# A nanobody against a DUF1934 protein

A tyrosine on one strand of the target lay between an asparagine and a phenylalanine of the starting nanobody, offering both a ring to lean on and a hydroxyl for hydrogen bonding. The target was a DUF1934 domain-containing protein from Bacillota.

Target sequence: MTEERKKVWLSISGTVKNQEEKDTLEFLTEGALYKEANQSCVTYEESEVSGMEGTITTVCVNAQKVSVIRLGTTNSIMEFERGKRNLTWYSTPYGDVTMGILTKDVFVNYNDEKEPTKVSIDYNIEIEGVTNSQNVLNIKITQ

Starting nanobody: QVQLQESGGGLVQPGGSLRLSCAASGTTVSRSDMGWYRQAPGKERELVASINMFLFRFYAESVEGRFTISRDNVKNTLYLQMNSLKPEDTAMYYCRDERSGSWGQGTQVTVSS

A model of the two together, with the target as the first chain:
């Protein structure tokens, strides 16, 4: 069943840091909010500002679980649930390394209609089992 | 469209140092997977160093401990600091934006006595 799509504004803030550097990127973009199965999703087009031009990103939430799906010039699926570690391969021309995504915390605010209004994800990227960077993703969704 | 411009190459004696720069437009260097490659005469282009959006840095074994990849987010510029240079580091050096597949024009590094 095709769901109705609502036009929304997204305020997206991403911070990455390690012991040597920290970078915060924030931007506003238009997106679409809809329900699919047992989750609410927001989708938007990435741009050169985010470094992923040509990618469509979909963020789906169910209770306190979040999935971030990227399709296009960047293809990935990242799943976030407090305390969960997901492992994947990160390919380099000289071989694959094990990359871990450790979710430190996830917080999703919902309005009275059970639609997400804020998504916050605090996670670590691990390379070969060692923390490489600390990351925070914040998305505010305004109708 | 992504555009990349390398600079900083030149002739240097063994043991010397150079810093290469790659000025970028059409992408955000701090949020892109970026790499430095090199190509010596008669050889294939090879990855020398890379950095991704999660700050993961990779170095080829032949340059580890001698080369450092970095960036200046204000200038939207990628750098390669090359120390303890050897004659075998002689090559044309290119920066690349891995997402778009775009290359710069290259800058020549020549290490000789």

Every structure and every effect on binding described here was computed, not measured. Residues are numbered sequentially along each chain, not by an antibody scheme. Each mutant was made from, and compared with, the best design so far, called the incumbent.

## The target loop from E48 to E53

The first mutation, T28I, replaced a CDR1 threonine that hydrogen-bonded to the backbone of target E48 and V49. The mutant ranked worse. It could not be placed reliably on the target, but isoleucine has no hydroxyl with which to make those bonds.

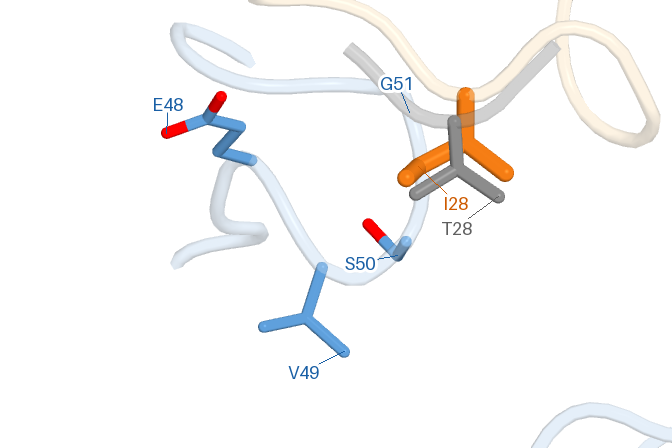
T28I beside target E48, V49, S50 and G51, with the old side chain in gray, the new one in orange and target residues in blue. The close-ups each come from a single predicted structure, whose polar contacts are dashed; the text counts only contacts that most of the models share.

T28Q offered the same backbone a longer polar side chain, and the result was a predicted loss. Glutamine rested against target V49 without the hydrogen bonds. Polarity alone apparently could not replace a hydroxyl held close to the main chain, and T28 stayed.

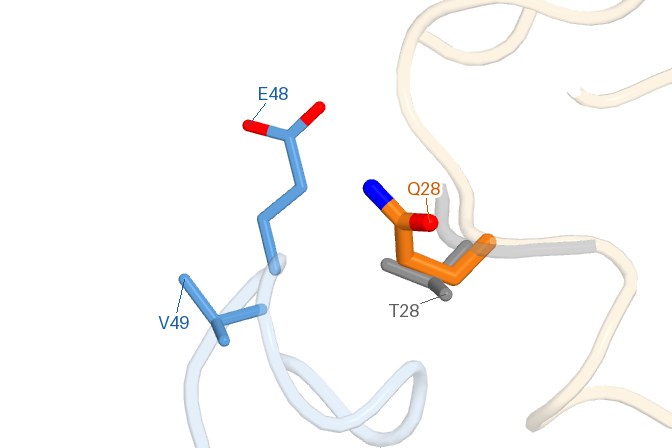
T28Q with target E48 and V49.

In CDR3, R99N replaced an arginine that bonded to the backbone of target G51 and E53 and lay against G51, M52 and T73. This mutant ranked better and became the incumbent. Asparagine exchanged those contacts for a hydrogen bond to target T74, while binder L55 lost a backbone bond to target N132. A neutral residue reaching T74 may have suited this edge better than a flexible, charged one.

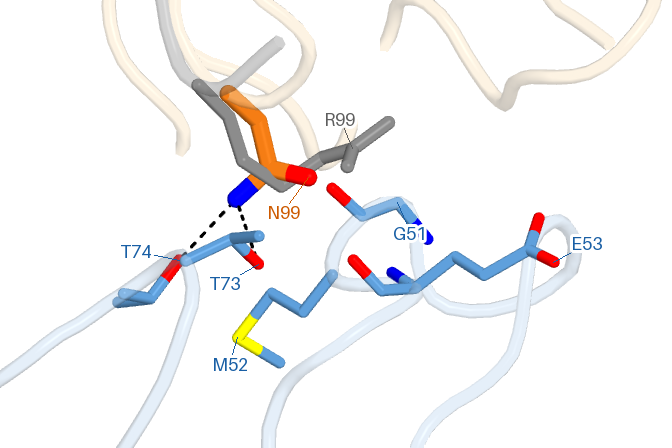
R99N with target G51, M52, E53, T73 and T74.

## CDR1 between strand and loop

Binder R31 formed a salt bridge with target D23, bonded to the backbone of G14 and D23, and touched L25. R31V ranked far worse. Valine contacted target L25 and S50 but made none of the polar links, and binder S30 also lost its bond to D23. A new bridge from binder R71 to D23 apparently did not compensate.

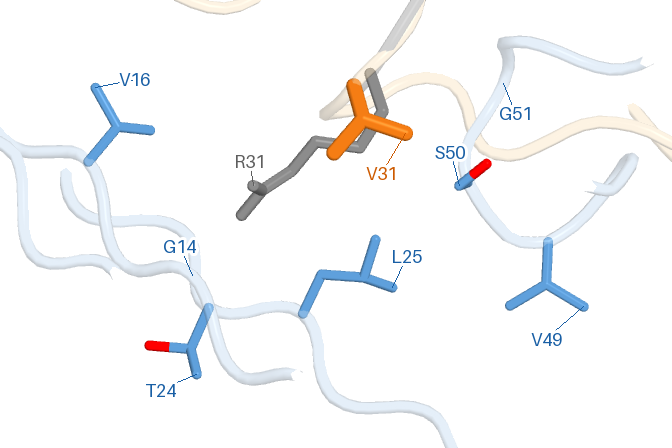
R31V with target G14, L25 and S50.

R31K kept the positive charge that had paired with target D23. It was predicted to weaken binding, though less severely than valine. Lysine likewise touched only L25 and S50, which suggested that the polar network depended on the shape and multiple donors of arginine's guanidinium group.

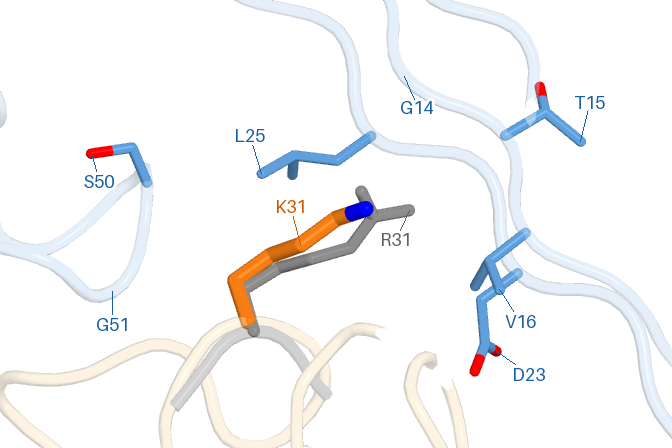
R31K with target G14, D23, L25 and S50.

T27P changed a binder residue that only grazed target E48 and G51. A large predicted loss followed. Proline settled against E48 and V49, but neighbouring binder T28 lost its hydrogen bonds to both. The rigid ring probably bent CDR1 out of register.

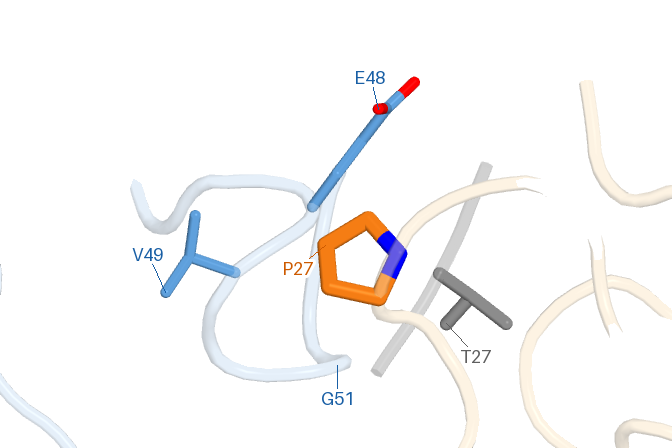
T27P with target E48, V49 and G51.

## The strand edge and the flanking loops

In CDR2, L55 nestled against target V16, K17, N18 and E21. L55Y ranked far worse than the incumbent. No dependable structure emerged, so crowding by the larger ring remained only a possible explanation.

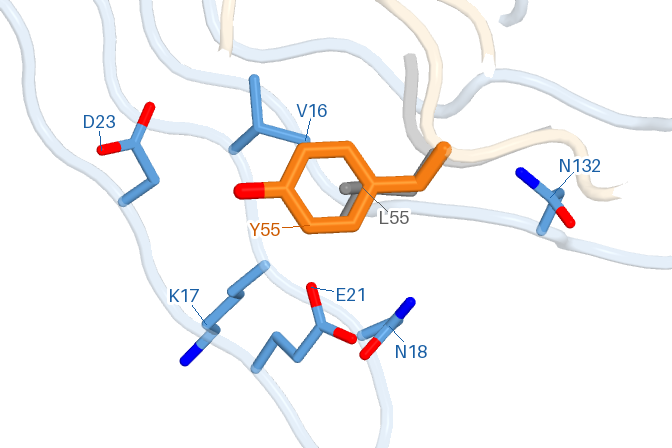
L55Y with target V16, K17, N18 and E21.

N99Y put an aromatic ring in place of the CDR3 asparagine bonded to target T74. The ranking was essentially unchanged, and N99 was retained. Tyrosine lay against target M52 and T74, while CDR1 traded some polar contacts for others. The position seemed to accept quite different neutral side chains that reached T74.

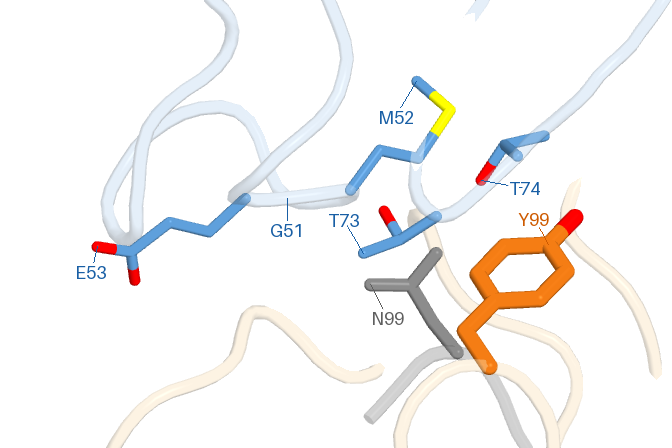
N99Y with target M52, T73 and T74.

R57P replaced the CDR2 arginine that formed a salt bridge with target E21. It was predicted to weaken binding greatly. The binder's placement was uncertain, but proline necessarily removed the charge and may also have distorted the backbone.

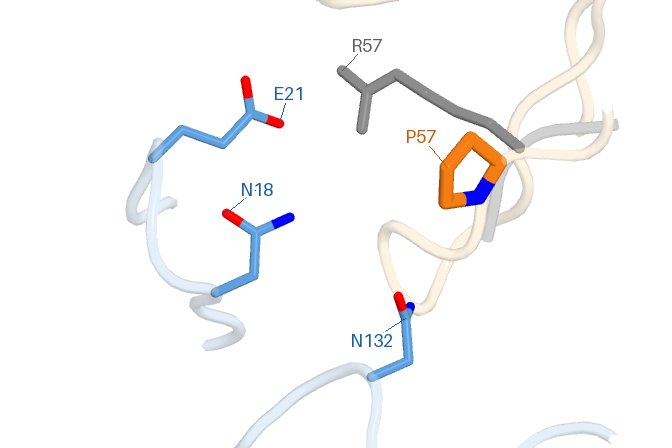
R57P with target N18, E21 and N132.

L55D introduced a carboxylate where the binder's leucine had touched target V16, K17, N18 and E21. The predicted loss was large, and the complex could not be modelled with confidence. A negative charge would plausibly be unwelcome between nonpolar V16 and acidic E21.

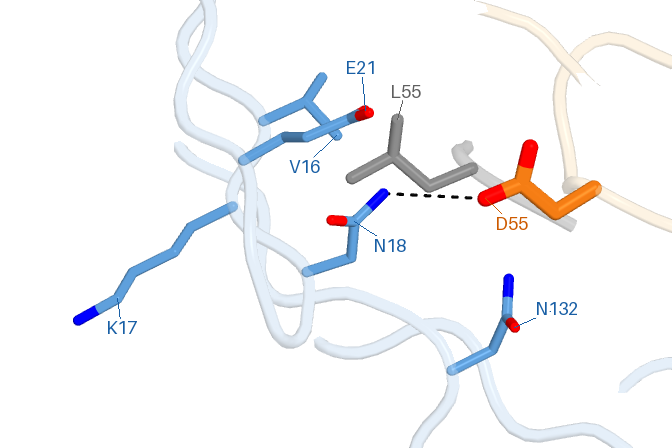
L55D with target V16, K17, N18 and E21.

S32N enlarged a CDR1 serine that had scant contact with target G51. The mutant ranked far worse. Asparagine bonded to the G51 backbone, but binder T28 and R31 lost bonds to the backbone of target E48 and D23, respectively. The new bond may have displaced the loop, although these changes hardly explained so large an effect.

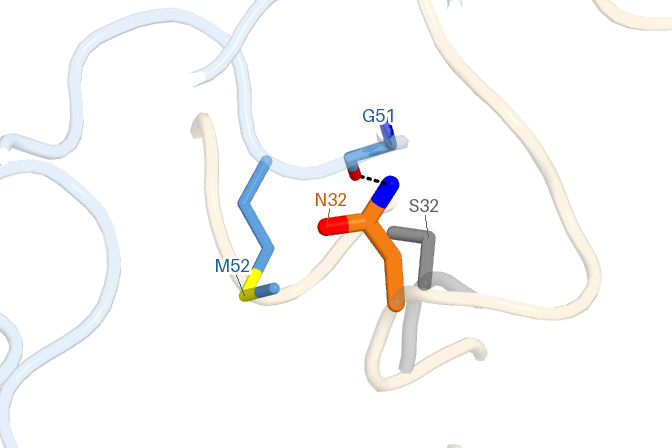
S32N with target G51 and M52.

## The sheet from Y90 to R70

F56V shrank a CDR2 side chain that had rested on target Y90, V97 and I127. It brought a predicted gain and was carried forward. Valine touched target Y90, M99 and I127. Nearby, binder F54 reached M99 and binder L55 regained its backbone bond to target N132, although binder N52 lost its hydrogen bond to Y90. The smaller hydrophobic residue probably let CDR2 sit more closely.

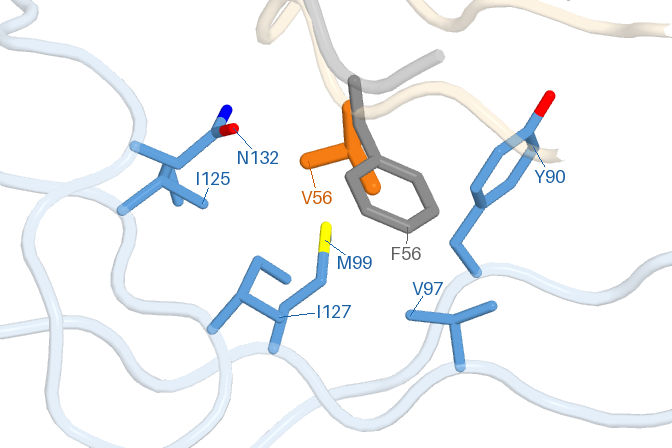
F56V with target Y90, V97, M99 and I127.

Binder N52 still leaned on target Y90 when N52T was tried. This mutant ranked worse than the new incumbent. Threonine kept the contact and binder D33 gained a bond to Y90, but binder V56 parted from that tyrosine and binder S32 lost a recently acquired bond to target G51. Branching near the backbone may have unsettled the fit.

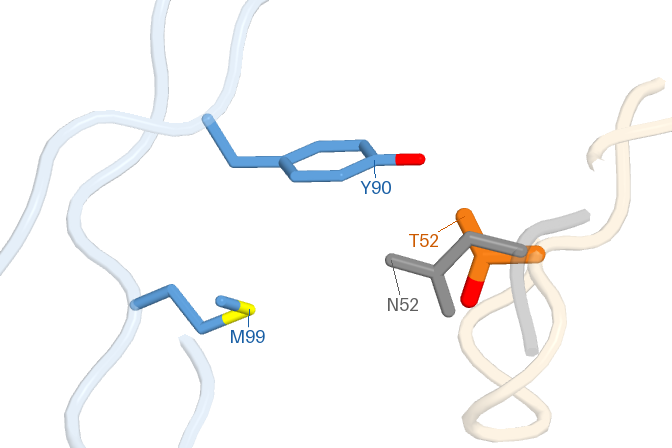
N52T with target Y90 and M99.

R31H met a changed setting: binder R31 no longer held target D23, and instead touched L25 and S50 close to the like charge of target R70. Predicted binding stayed about level, so arginine remained. Histidine preserved the packing and bonded to the backbone of target T24. With the D23 network already gone, there was probably less to lose than when valine and lysine were tried.

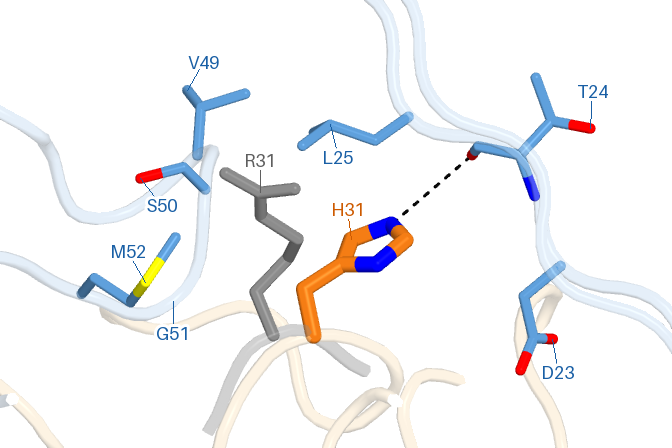
R31H with target T24, L25 and S50.

M53E placed an acid at a CDR2 position where methionine had merely brushed target V16. The mutation was predicted to strengthen binding and joined the incumbent. Glutamate formed a salt bridge with target R70, while at target D23 a bridge from binder R71 replaced the bond from binder S30. Giving a little-used position a complementary charge was the likely benefit.

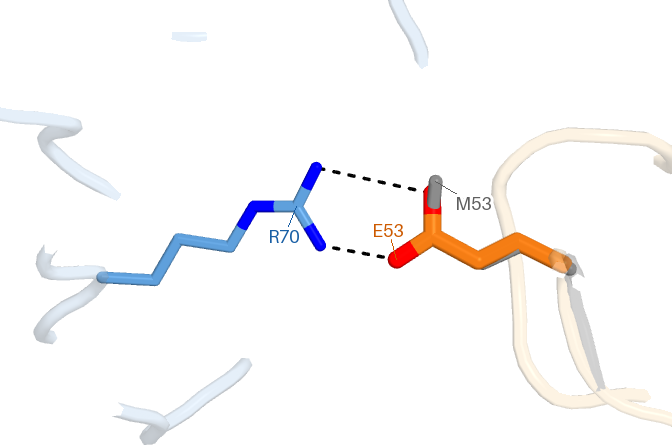
M53E with target R70.

## The tip of CDR2

L55F exchanged the binder leucine that contacted target V16, K17, N18 and E21 and bonded through its backbone to N132. It ranked worse. Phenylalanine kept all of this and also reached target K22, while CDR1 rearranged, so the contacts gave no clear cause. Together with the tyrosine result, it suggested that an aromatic ring fitted this spot less well than leucine.

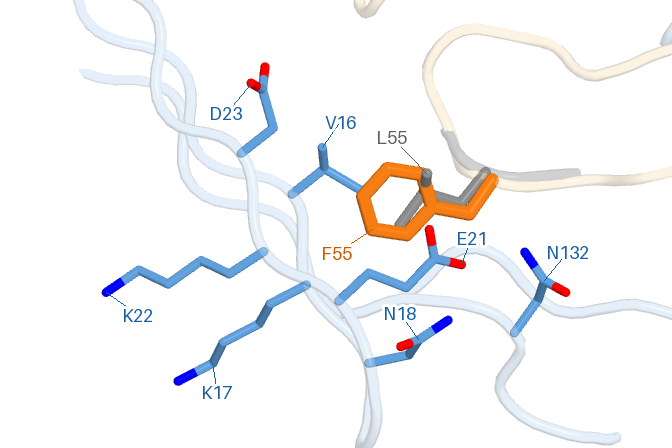
L55F with target V16, K17, N18, E21, K22 and N132.

Binder F54 sat among target M78, M99, Y123 and I125, with its backbone bonded to N132 and S133. F54L produced a large predicted loss. The backbone bonds survived, but of that hydrophobic cluster leucine reached only I125. It was apparently too small to fill the space the ring had occupied.

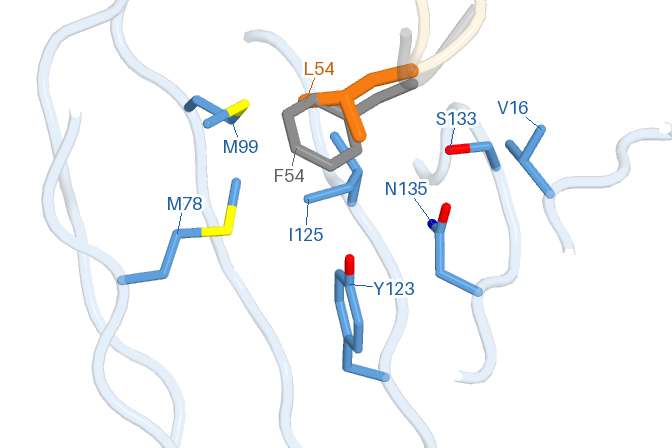
F54L with target M78, M99, Y123 and I125.

F54S put a small polar side chain into the same target cluster and ranked far worse. No trustworthy arrangement was obtained, but the outcome agreed with a need for a large nonpolar surface there.

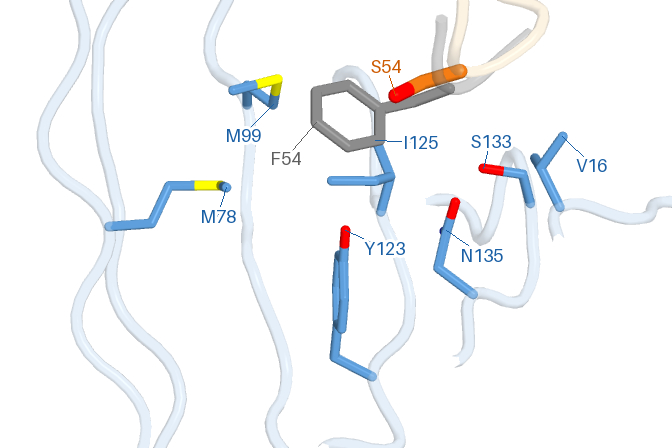
F54S with target M78, M99, Y123 and I125.

## The interface as a whole

The best design carried R99N, F56V and M53E. It ranked far better than the starting nanobody, and its interface was predicted with confidence.

Final sequence: QVQLQESGGGLVQPGGSLRLSCAASGTTVSRSDMGWYRQAPGKERELVASINEFLVRFYAESVEGRFTISRDNVKNTLYLQMNSLKPEDTAMYYCRDENSGSWGQGTQVTVSS

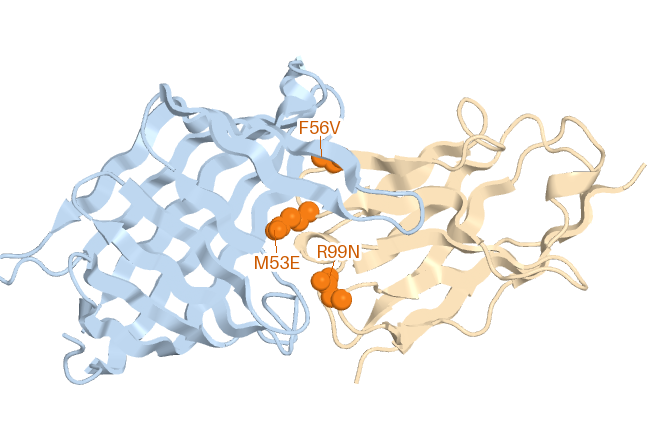
The final complex, with the target in pale blue, the binder in pale orange and the side chains changed by M53E, F56V and R99N as orange spheres.

The predictions favored a binder centred on CDR2. They preferred phenylalanine at 54 for the target's M78, M99, Y123 and I125, leucine at 55 beside target V16, and compact valine at 56 with asparagine at 52 against target Y90. Complementary charges flanked this core, with binder E53 facing target R70 and binder R57 facing target E21.

In CDR1 they favored threonine's short hydroxyl at 28 for the backbone of target E48 and V49, a small serine at 32, and arginine at 31, where histidine was comparable in a later setting. At 99 in CDR3, a neutral residue reaching target T74 was preferred to arginine.

They disfavored proline at 27 or 57, valine or lysine at 31, a smaller residue at 54, and an aromatic or acidic one at 55. An added contact was no guarantee of a predicted gain, particularly when neighbouring residues lost their hydrogen bonds to the target's backbone.